# Designing a minibinder for a DUF5655 protein

The target is a DUF5655 domain-containing protein from Tetragenococcus halophilus.

Target sequence: YKTKRVLFVSFVKKVKKAIEFNAGPDLAMDYPIFLCAKLELISKGNEESQALYHSIKQAILDWDPNIQVTANKHYVSFKRKTNFCDIAIQKKQVKIWLNAKMGDLDDSQNIFRDVTNIGHYGNGDYEVSIQYDTNVEYILSVIKQAWMRGK

Starting binder: SEEEEKEEDKLAEELAKRVEGMNDDEFKEELKELFEEFLKEVKEENEEKGEPEEANEKVDKAKEIVEENFDKISLKQLVLLIIQLALQLIQ

In silico complex, binder last:
């Protein structure tokens, strides 16, 4: 049991709550204190999985820098008004869910799996697991459709 | 513990009510004060546990870094800075 860790957790809780009340819940998510939760989720991946995640994140933010990137318990969510893409960084791979009903996105290469009736993290019916050597540009093209069709 | 969690929630709620509606400059000052209170607690813990002098030198340096940058950085940058410094101090 480490007392400094307890002090740190208490400090972080106070800062997070103060930001939420000062900025309101929607704008509070832009603050870097939620970056620490994101860093914890990202650290679950090896170096290649982390690099893959960062590449995807940067490409998504290049579409619209106002896209919110937030940490949930098990994954990072990308959203405008609602989430359109959820990403889990795993030791050797990156797993992606798209918030769309199966059939709504053009996945001509059939790379995304239909998870409509399967227990899963993330929202929506589309799932893929990718590794560092994957052609990210195709994956991004499908993610972009979810972004453009979502709200 | 649950008792400690309830006490922290009460203190966080009181802080939240005080900061509601503050402009950025006022809120930055409140966050600086909160960070300085955390630094004081870490320093007291270091002394109670008999930590080497280097541990408290890191605390003093963290305070100095915030003071040197306070007027030069935005509210969001201050939040990042104090969290990063706090994380370094508990390692």
């Amino acid at each position: 049991y480490k007392t400094k860790r307890v002090l740190f957790v208490s400090f972080v809780k106070k800062v997070k709550k103060a930001i939420e009340f000062n900025a309101g819940p929607d704008l509070a998510m832009d603050y870097p204190i939620f970056l620490c939760a994101k860093l914890e989720l990202i650290s679950k991946g090896n170096e290649e999985s982390q690099a893959l995640y960062h590449s995807i994140k940067q490409a998504i933010l290049d579409w619209d820098p106002n896209i919110q990137v937030t940490a949930n318990k098990h994954y990072v969510s990308f959203k405008r008004k609602t989430n359109f893409c959820d990403i889990a960084i795993q030791k050797k791979q990156v797993k992606i869910w798209l918030n769309a009903k199966m059939g709504d996105l053009d996945d001509s290469q059939n790379i995304f799996r239909d998870v409509t009736n399967i227990g899963h993290y993330g929202n929506g019916d589309y799932e893929v697991s990718i590794q560092y050597d994957t052609n990210v540009e195709y994956i991004l093209s499908v993610i972009k459709q979810a972004w453009m069709r979502g709200k | 513990s649950e008792e400690e969690e309830k006490e922290e929630d009460k203190l966080a709620e009181e802080l939240a009510k005080r900061v509601e509606g503050m402009n950025d400059d006022e809120f930055k000052e409140e966050l600086k004060e909160l960070f300085e209170e955390f630094l004081k607690e870490v320093k007291e813990e270091n002394e109670e546990k008999g930590e080497p002098e280097e541990a408290n030198e890191k605390v003093d340096k963290a305070k100095e870094i915030v003071e040197e940058n306070f007027d030069k950085i935005s509210l969001k940058q201050l939040v990042l800075l104090i969290i990063q410094l706090a994380l370094q101090l508990i390692q």

Every structure and outcome here is computed, with effects judged by comparing predicted interfaces rather than by experiment.

1. What does L15F do in the binder's first helix? Result: predicted binding is stronger, and this variant becomes the running best. The starting design has no reliable placement on the target, whereas now Phe15 rests against target Lys14 and Ala18. Its broad ring probably covers the lysine's hydrocarbon stem and the small alanine better than leucine can.

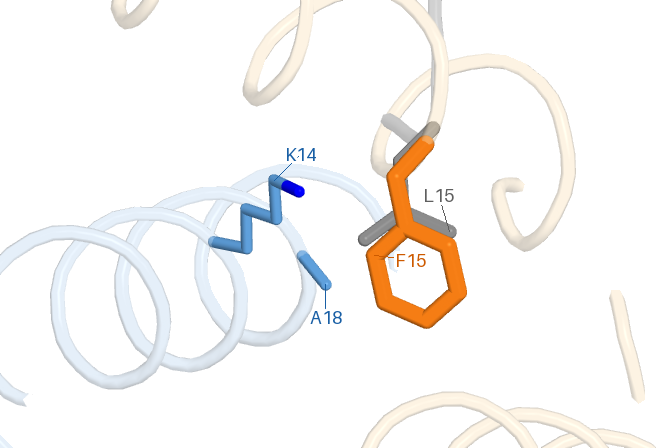
L15F beside target Lys14 and Ala18, with the old binder laid onto the new pose, the old side chain gray, the new one orange and target residues blue. The close-ups each come from a single predicted structure, whose polar contacts are dashed; the description keeps to bonds found in a majority of the models.

2. How does F27R+N46L+L87Q+L89R fare? Result: predicted binding is far weaker, and the binder's placement becomes uncertain. Binder Phe27 had covered target Ala18, Ile19 and Asn22, Leu87 had met target Phe8 and Leu39, and Asn46 had hydrogen-bonded to target Lys4. Putting polar groups on greasy patches and removing that bond could each hurt.

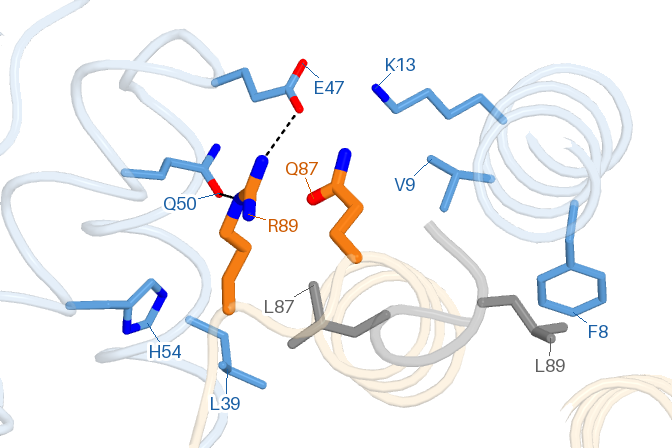
L87Q+L89R, shown with target residues including Phe8, Leu39 and Gln50.

3. What about E8W+L11W+L34F+L89Q? Result: weaker predicted binding, with no dependable docking. In the running best, binder Glu8 forms a salt bridge with target Lys2 and a hydrogen bond with Ser10, while binder Leu34 lies against target Phe11 and Lys14. Lost polar contacts or crowding by three new aromatics might be responsible.

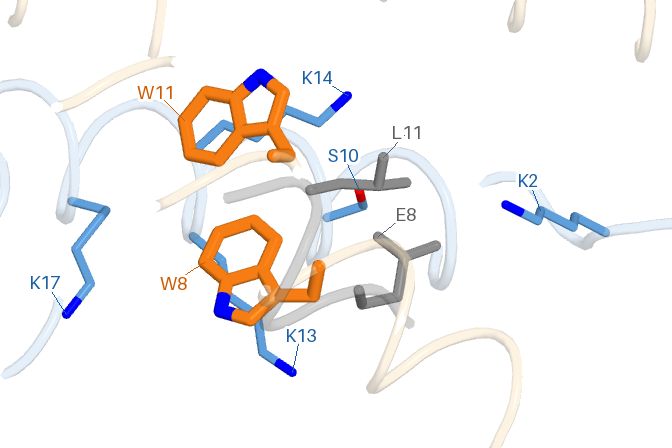
E8W+L11W near target Lys2, Ser10, Lys13 and Lys14.

4. What happens with F35I+E41M+E45S+E48D, all in the second helix? Result: predicted binding is about the same, so the running best stays. Binder Ile35 still meets target Phe11, and Met41 still meets target Leu7. Ser45 swaps contact with target Lys4 for a hydrogen bond to the Lys2 backbone, while the shorter Asp48 only grazes target Tyr1.

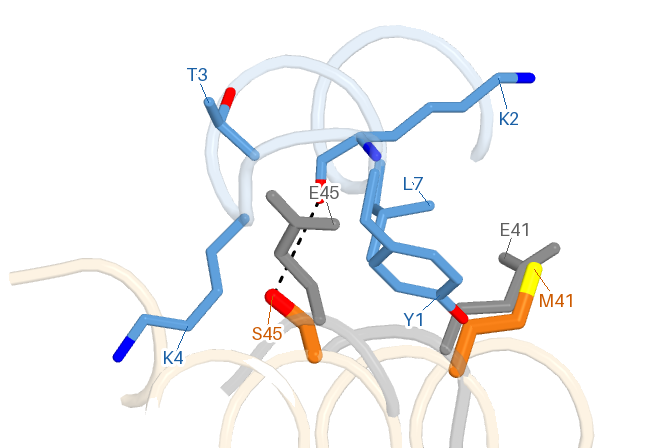
E45S+E41M alongside target Tyr1 through Lys4, and Leu7.

5. How does the binder respond to A16V+E20Q+F38W+A86S? Result: predicted binding weakens sharply, and no clear pose emerges. Binder Phe38 had nestled among target Leu7, Phe8 and Phe11, Ala86 against the same two rings, and Ala16 against target Lys17, Ala18 and Phe21. Extra bulk or a hydroxyl may suit these spots poorly, though no single mutation can be blamed.

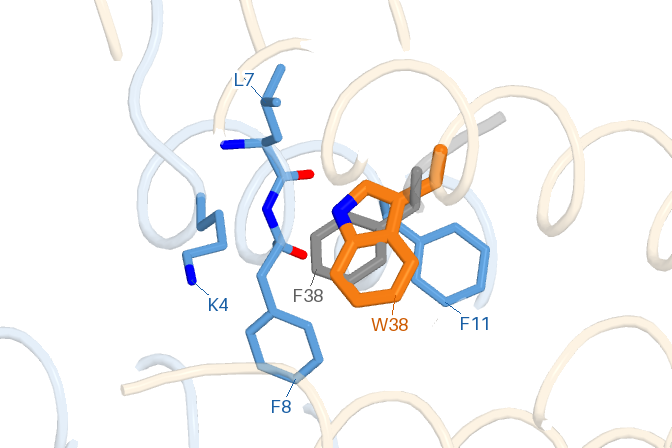
F38W with target Lys4, Leu7, Phe8 and Phe11.

6. And A16I+E20I+L34I+E48D? Result: again, predicted binding is much weaker and the pose is unresolved. Binder Ala16 and Glu20 had both touched target Phe21, and Leu34 had reached target Phe11 and Lys14. Both variants with a branched residue at position 16 fare badly, hinting at limited room, although each carries other mutations.

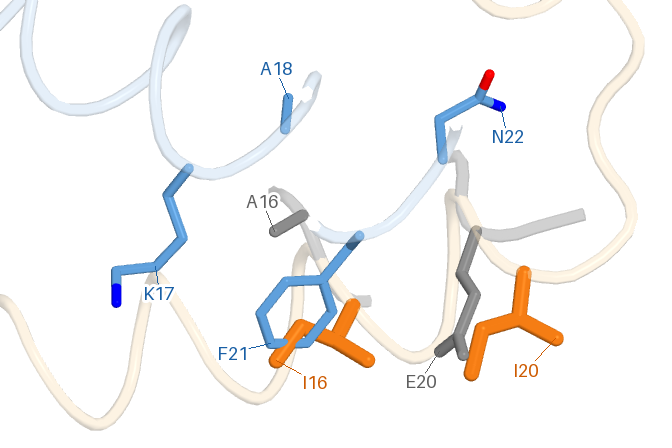
A16I+E20I near target Lys17, Ala18, Phe21 and Asn22, with the variant laid onto the earlier design's pose.

7. Where does F15A+F27E+E45A+I90L lead? Result: to far weaker predicted binding, without a trustworthy pose. The binder gives up both rings flanking target Ala18, one of them for a charge, which plausibly explains much of the loss. Its contacts from Glu45 to target Lys4, and from Ile90 to target Lys4 and Phe8, are also at stake.

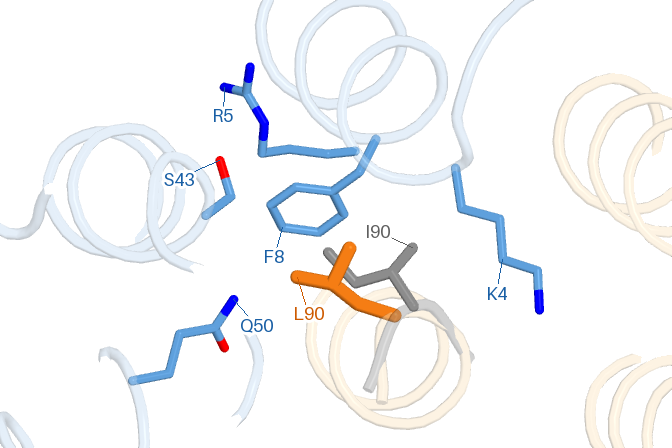
I90L near target Lys4, Arg5 and Phe8, with the variant laid onto the earlier design's pose.

8. What does L75W do in the fourth helix? Result: predicted binding is essentially unchanged, and Leu75 stays. The leucine only brushes target Tyr31, whereas tryptophan reaches target Ile19, Ala23 and Leu27. Binder Val79 also gains target Val15, but binder Val42 loses target Lys4, so the changes may offset one another.

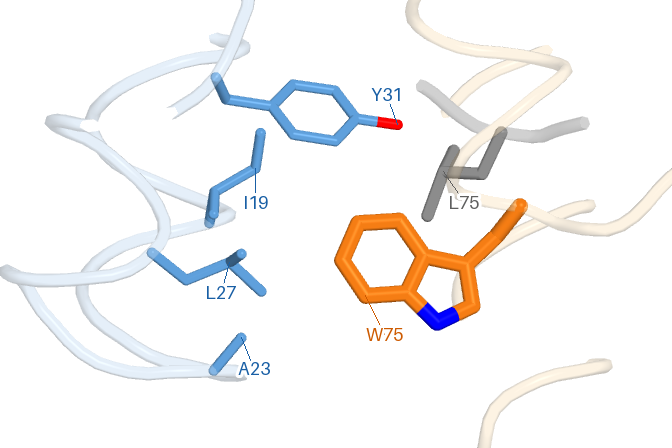
L75W among target Ile19, Ala23, Leu27 and Tyr31.

9. What is the effect of F35N? Result: predicted binding is weaker, and the docking turns uncertain. Binder Phe35 had leaned on target Phe11, a contact that isoleucine preserved in variant 4. The position therefore seems to need a nonpolar side chain, though not necessarily a ring.

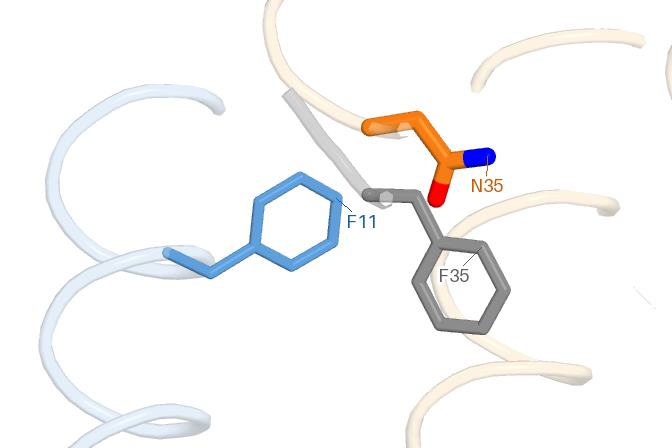
F35N next to target Phe11.

10. How about K76S? Result: stronger predicted binding makes this the running best. Binder Lys76 lay against target Asp30 and Tyr31, while serine sits by target Ala28 and Met29. Binder Leu80 gains target Tyr31 as binder Lys17 loosens from target Phe21. The shorter side chain may let the fourth helix settle more comfortably.

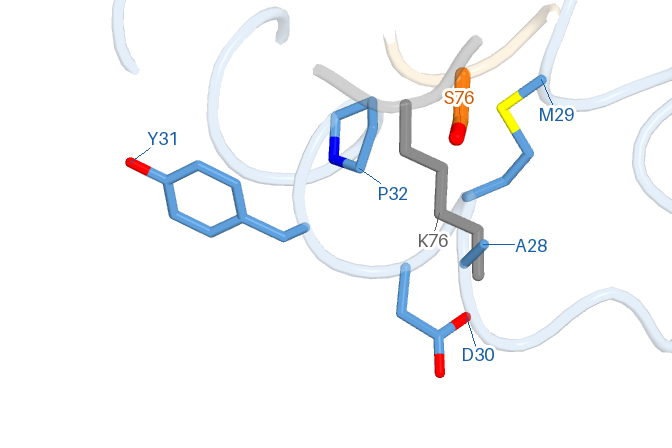
K76S beside the target stretch from Ala28 to Pro32.

11. What comes of L34T+F38Y+E51D+S76F? Result: predicted binding is far weaker, with no settled placement. Hydroxyls arrive at binder positions 34 and 38, which had both faced target Phe11, and a large ring replaces the serine beside target Ala28 and Met29. Either buried polarity or crowding could be the cause; binder Glu51 had only skimmed target Lys4.

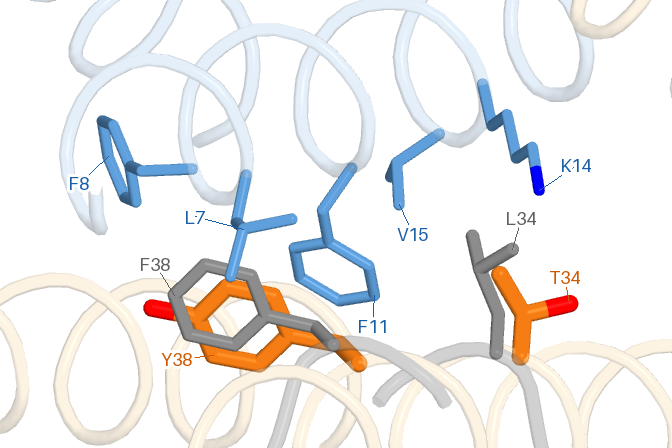
F38Y+L34T with target Leu7, Phe8, Phe11, Lys14 and Val15.

12. What does L89W change? Result: predicted binding holds roughly level, so Leu89 is kept. Tryptophan makes fuller contact with target Lys4, binder Glu45 gains a salt bridge to that lysine, and binder Leu87 reaches target Leu39. However, binder Ile90 loses Lys4, suggesting that contacts are largely being redistributed.

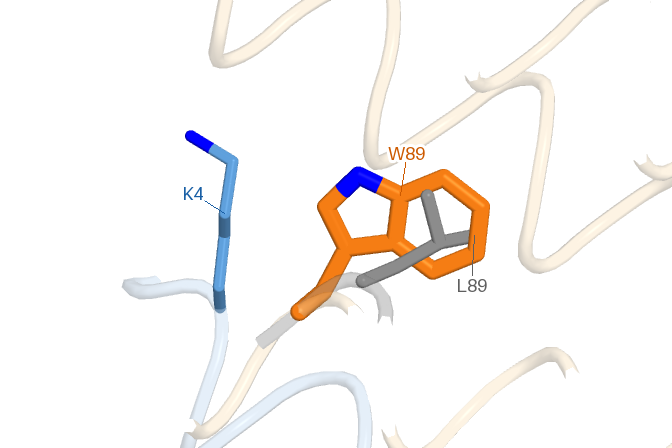
L89W beside target Lys4.

13. How does A12L play out in the first helix? Result: this one mutation makes predicted binding far weaker and leaves the pose in doubt. Binder Ala12 had been tucked among target Lys13, Lys14 and Lys17. A methyl group apparently fits where leucine would push the helices apart.

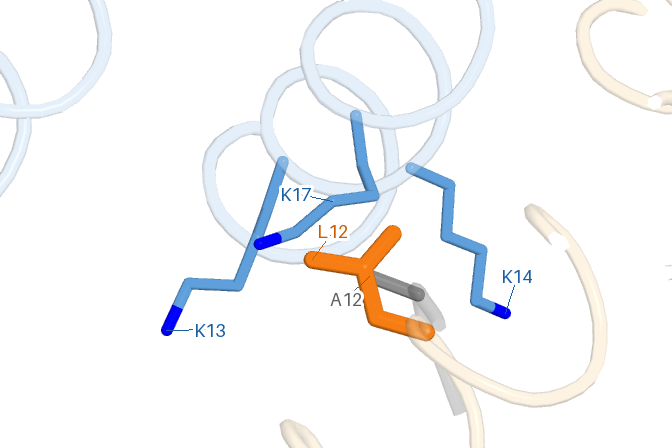
A12L among target Lys13, Lys14 and Lys17, with the variant laid onto the earlier design's pose.

14. What about E8S+F27L+E48A+I83L? Result: little change in predicted binding, and the running best stands. Binder Ser8 trades the salt bridge with target Lys2 for a hydrogen bond to Lys13. Binder Leu27 keeps only target Asn22, and Ala48 lets go of target Tyr1. Leu83 gives up target Phe11, Val12 and Val15 but adds Leu39. Gains elsewhere, including binder Val19 against target Ala18, may compensate.

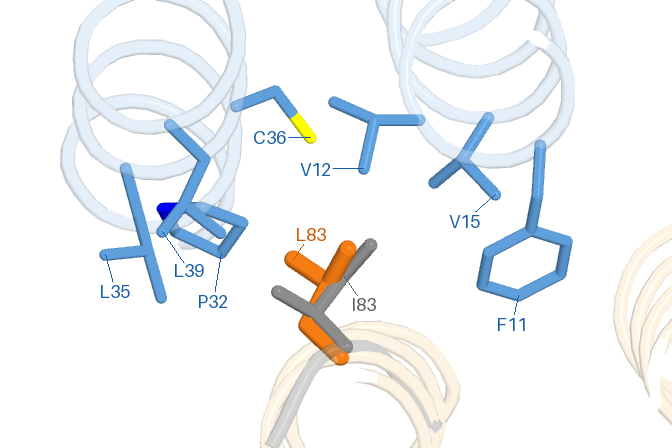
I83L with target Phe11, Val12, Val15, Leu35, Cys36 and Leu39.

15. What does L87F do near the end of the fourth helix? Result: predicted binding is stronger, and the mutation joins the running best. Binder Leu87 touched only target Phe8, while phenylalanine spans both Phe8 and Leu39. The larger ring likely fills this hydrophobic patch more completely.

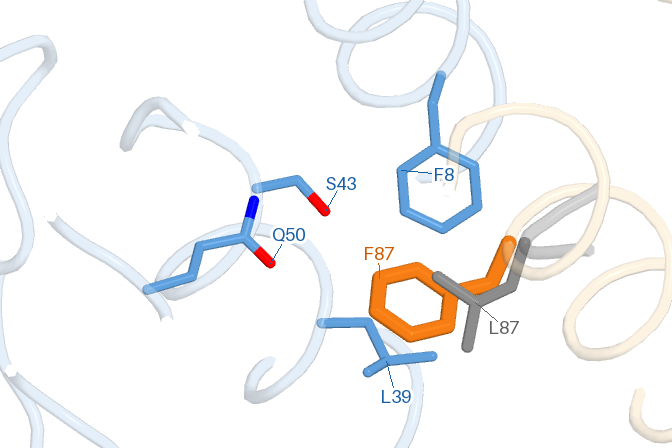
L87F with target Phe8, Leu39, Ser43 and Gln50.

16. How does L11E+K17Q+E20K+L80V compare? Result: it gives stronger predicted binding and becomes the running best. Binder Gln17 and Lys20 now lie against target Phe21, Val80 adds target Leu35 to Tyr31 and Pro32, and Glu11 remains peripheral. Elsewhere, binder Glu5 and Glu8 form salt bridges with target Lys73 and Lys13, respectively, and Phe87 reaches target Ile42, though Glu8 loses its bond to target Ser10. The credit cannot be divided among the four.

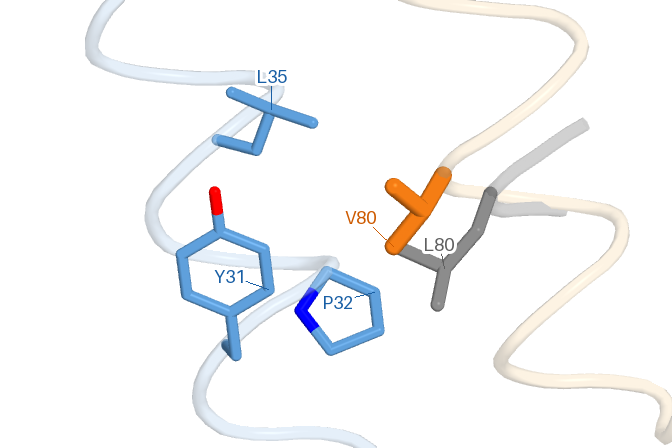
L80V against target Tyr31, Pro32 and Leu35.

17. What happens with V19T? Result: predicted binding hardly moves, so Val19 stays. Valine only grazes target Ala18 and Asn22, while threonine hydrogen-bonds to Asn22; meanwhile binder Glu48 loses target Tyr1. The new bond may simply replace one that water would supply.

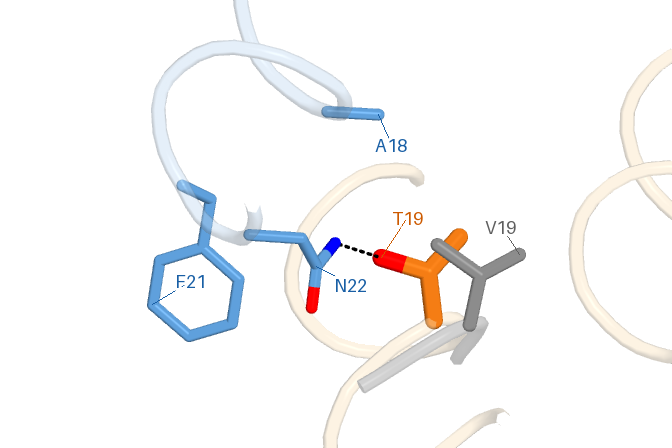
V19T near target Ala18, Phe21 and Asn22.

The best design overall is variant 16, carrying L11E+L15F+K17Q+E20K+K76S+L80V+L87F. Its predicted binding is far stronger than the starting binder's, and its interface is modelled with confidence.

Final binder: SEEEEKEEDKEAEEFAQRVKGMNDDEFKEELKELFEEFLKEVKEENEEKGEPEEANEKVDKAKEIVEENFDKISLSQLVVLIIQLAFQLIQ

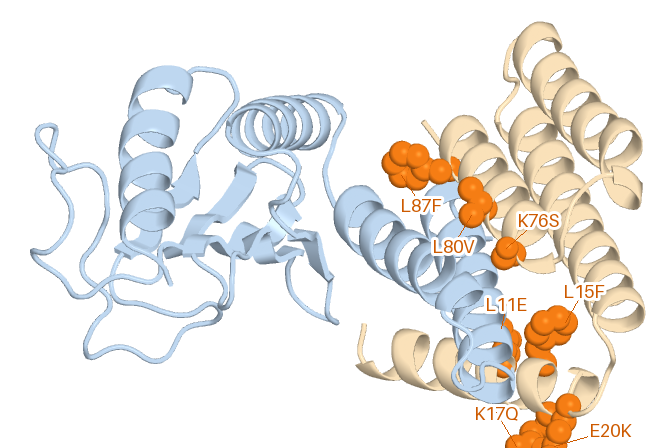
The whole final complex, with the target pale blue, the binder pale orange and side chains that differ from the start as orange spheres.

So what does this target want? The predictions favor a broad hydrophobic face. Binder Leu34, Phe35, Phe38, Ile82, Ile83 and Ala86 surround target Phe11, while Val80, Ile83 and Phe87 cover the target surface from Tyr31 to Ser43. Phenylalanine beats leucine at binder position 15, beside target Lys14 and Ala18, and at 87, beside target Phe8 and Leu39.

They also favor small binder residues at close approaches: alanine at 12, serine at 76 and, less certainly, alanine at 16. Around the edge, acidic binder residues 5, 8 and 9 pair with target Lys73 and Lys13, although their individual value is not isolated.

The changes to avoid, by these predictions, are bulk at binder position 12, a polar residue at 35 and, judging only from combined mutations, charge at 27 or added polarity at 34, 38, 86 and 87. Tryptophan at 75 or 89, or threonine at 19, makes new contacts without a predicted gain in binding.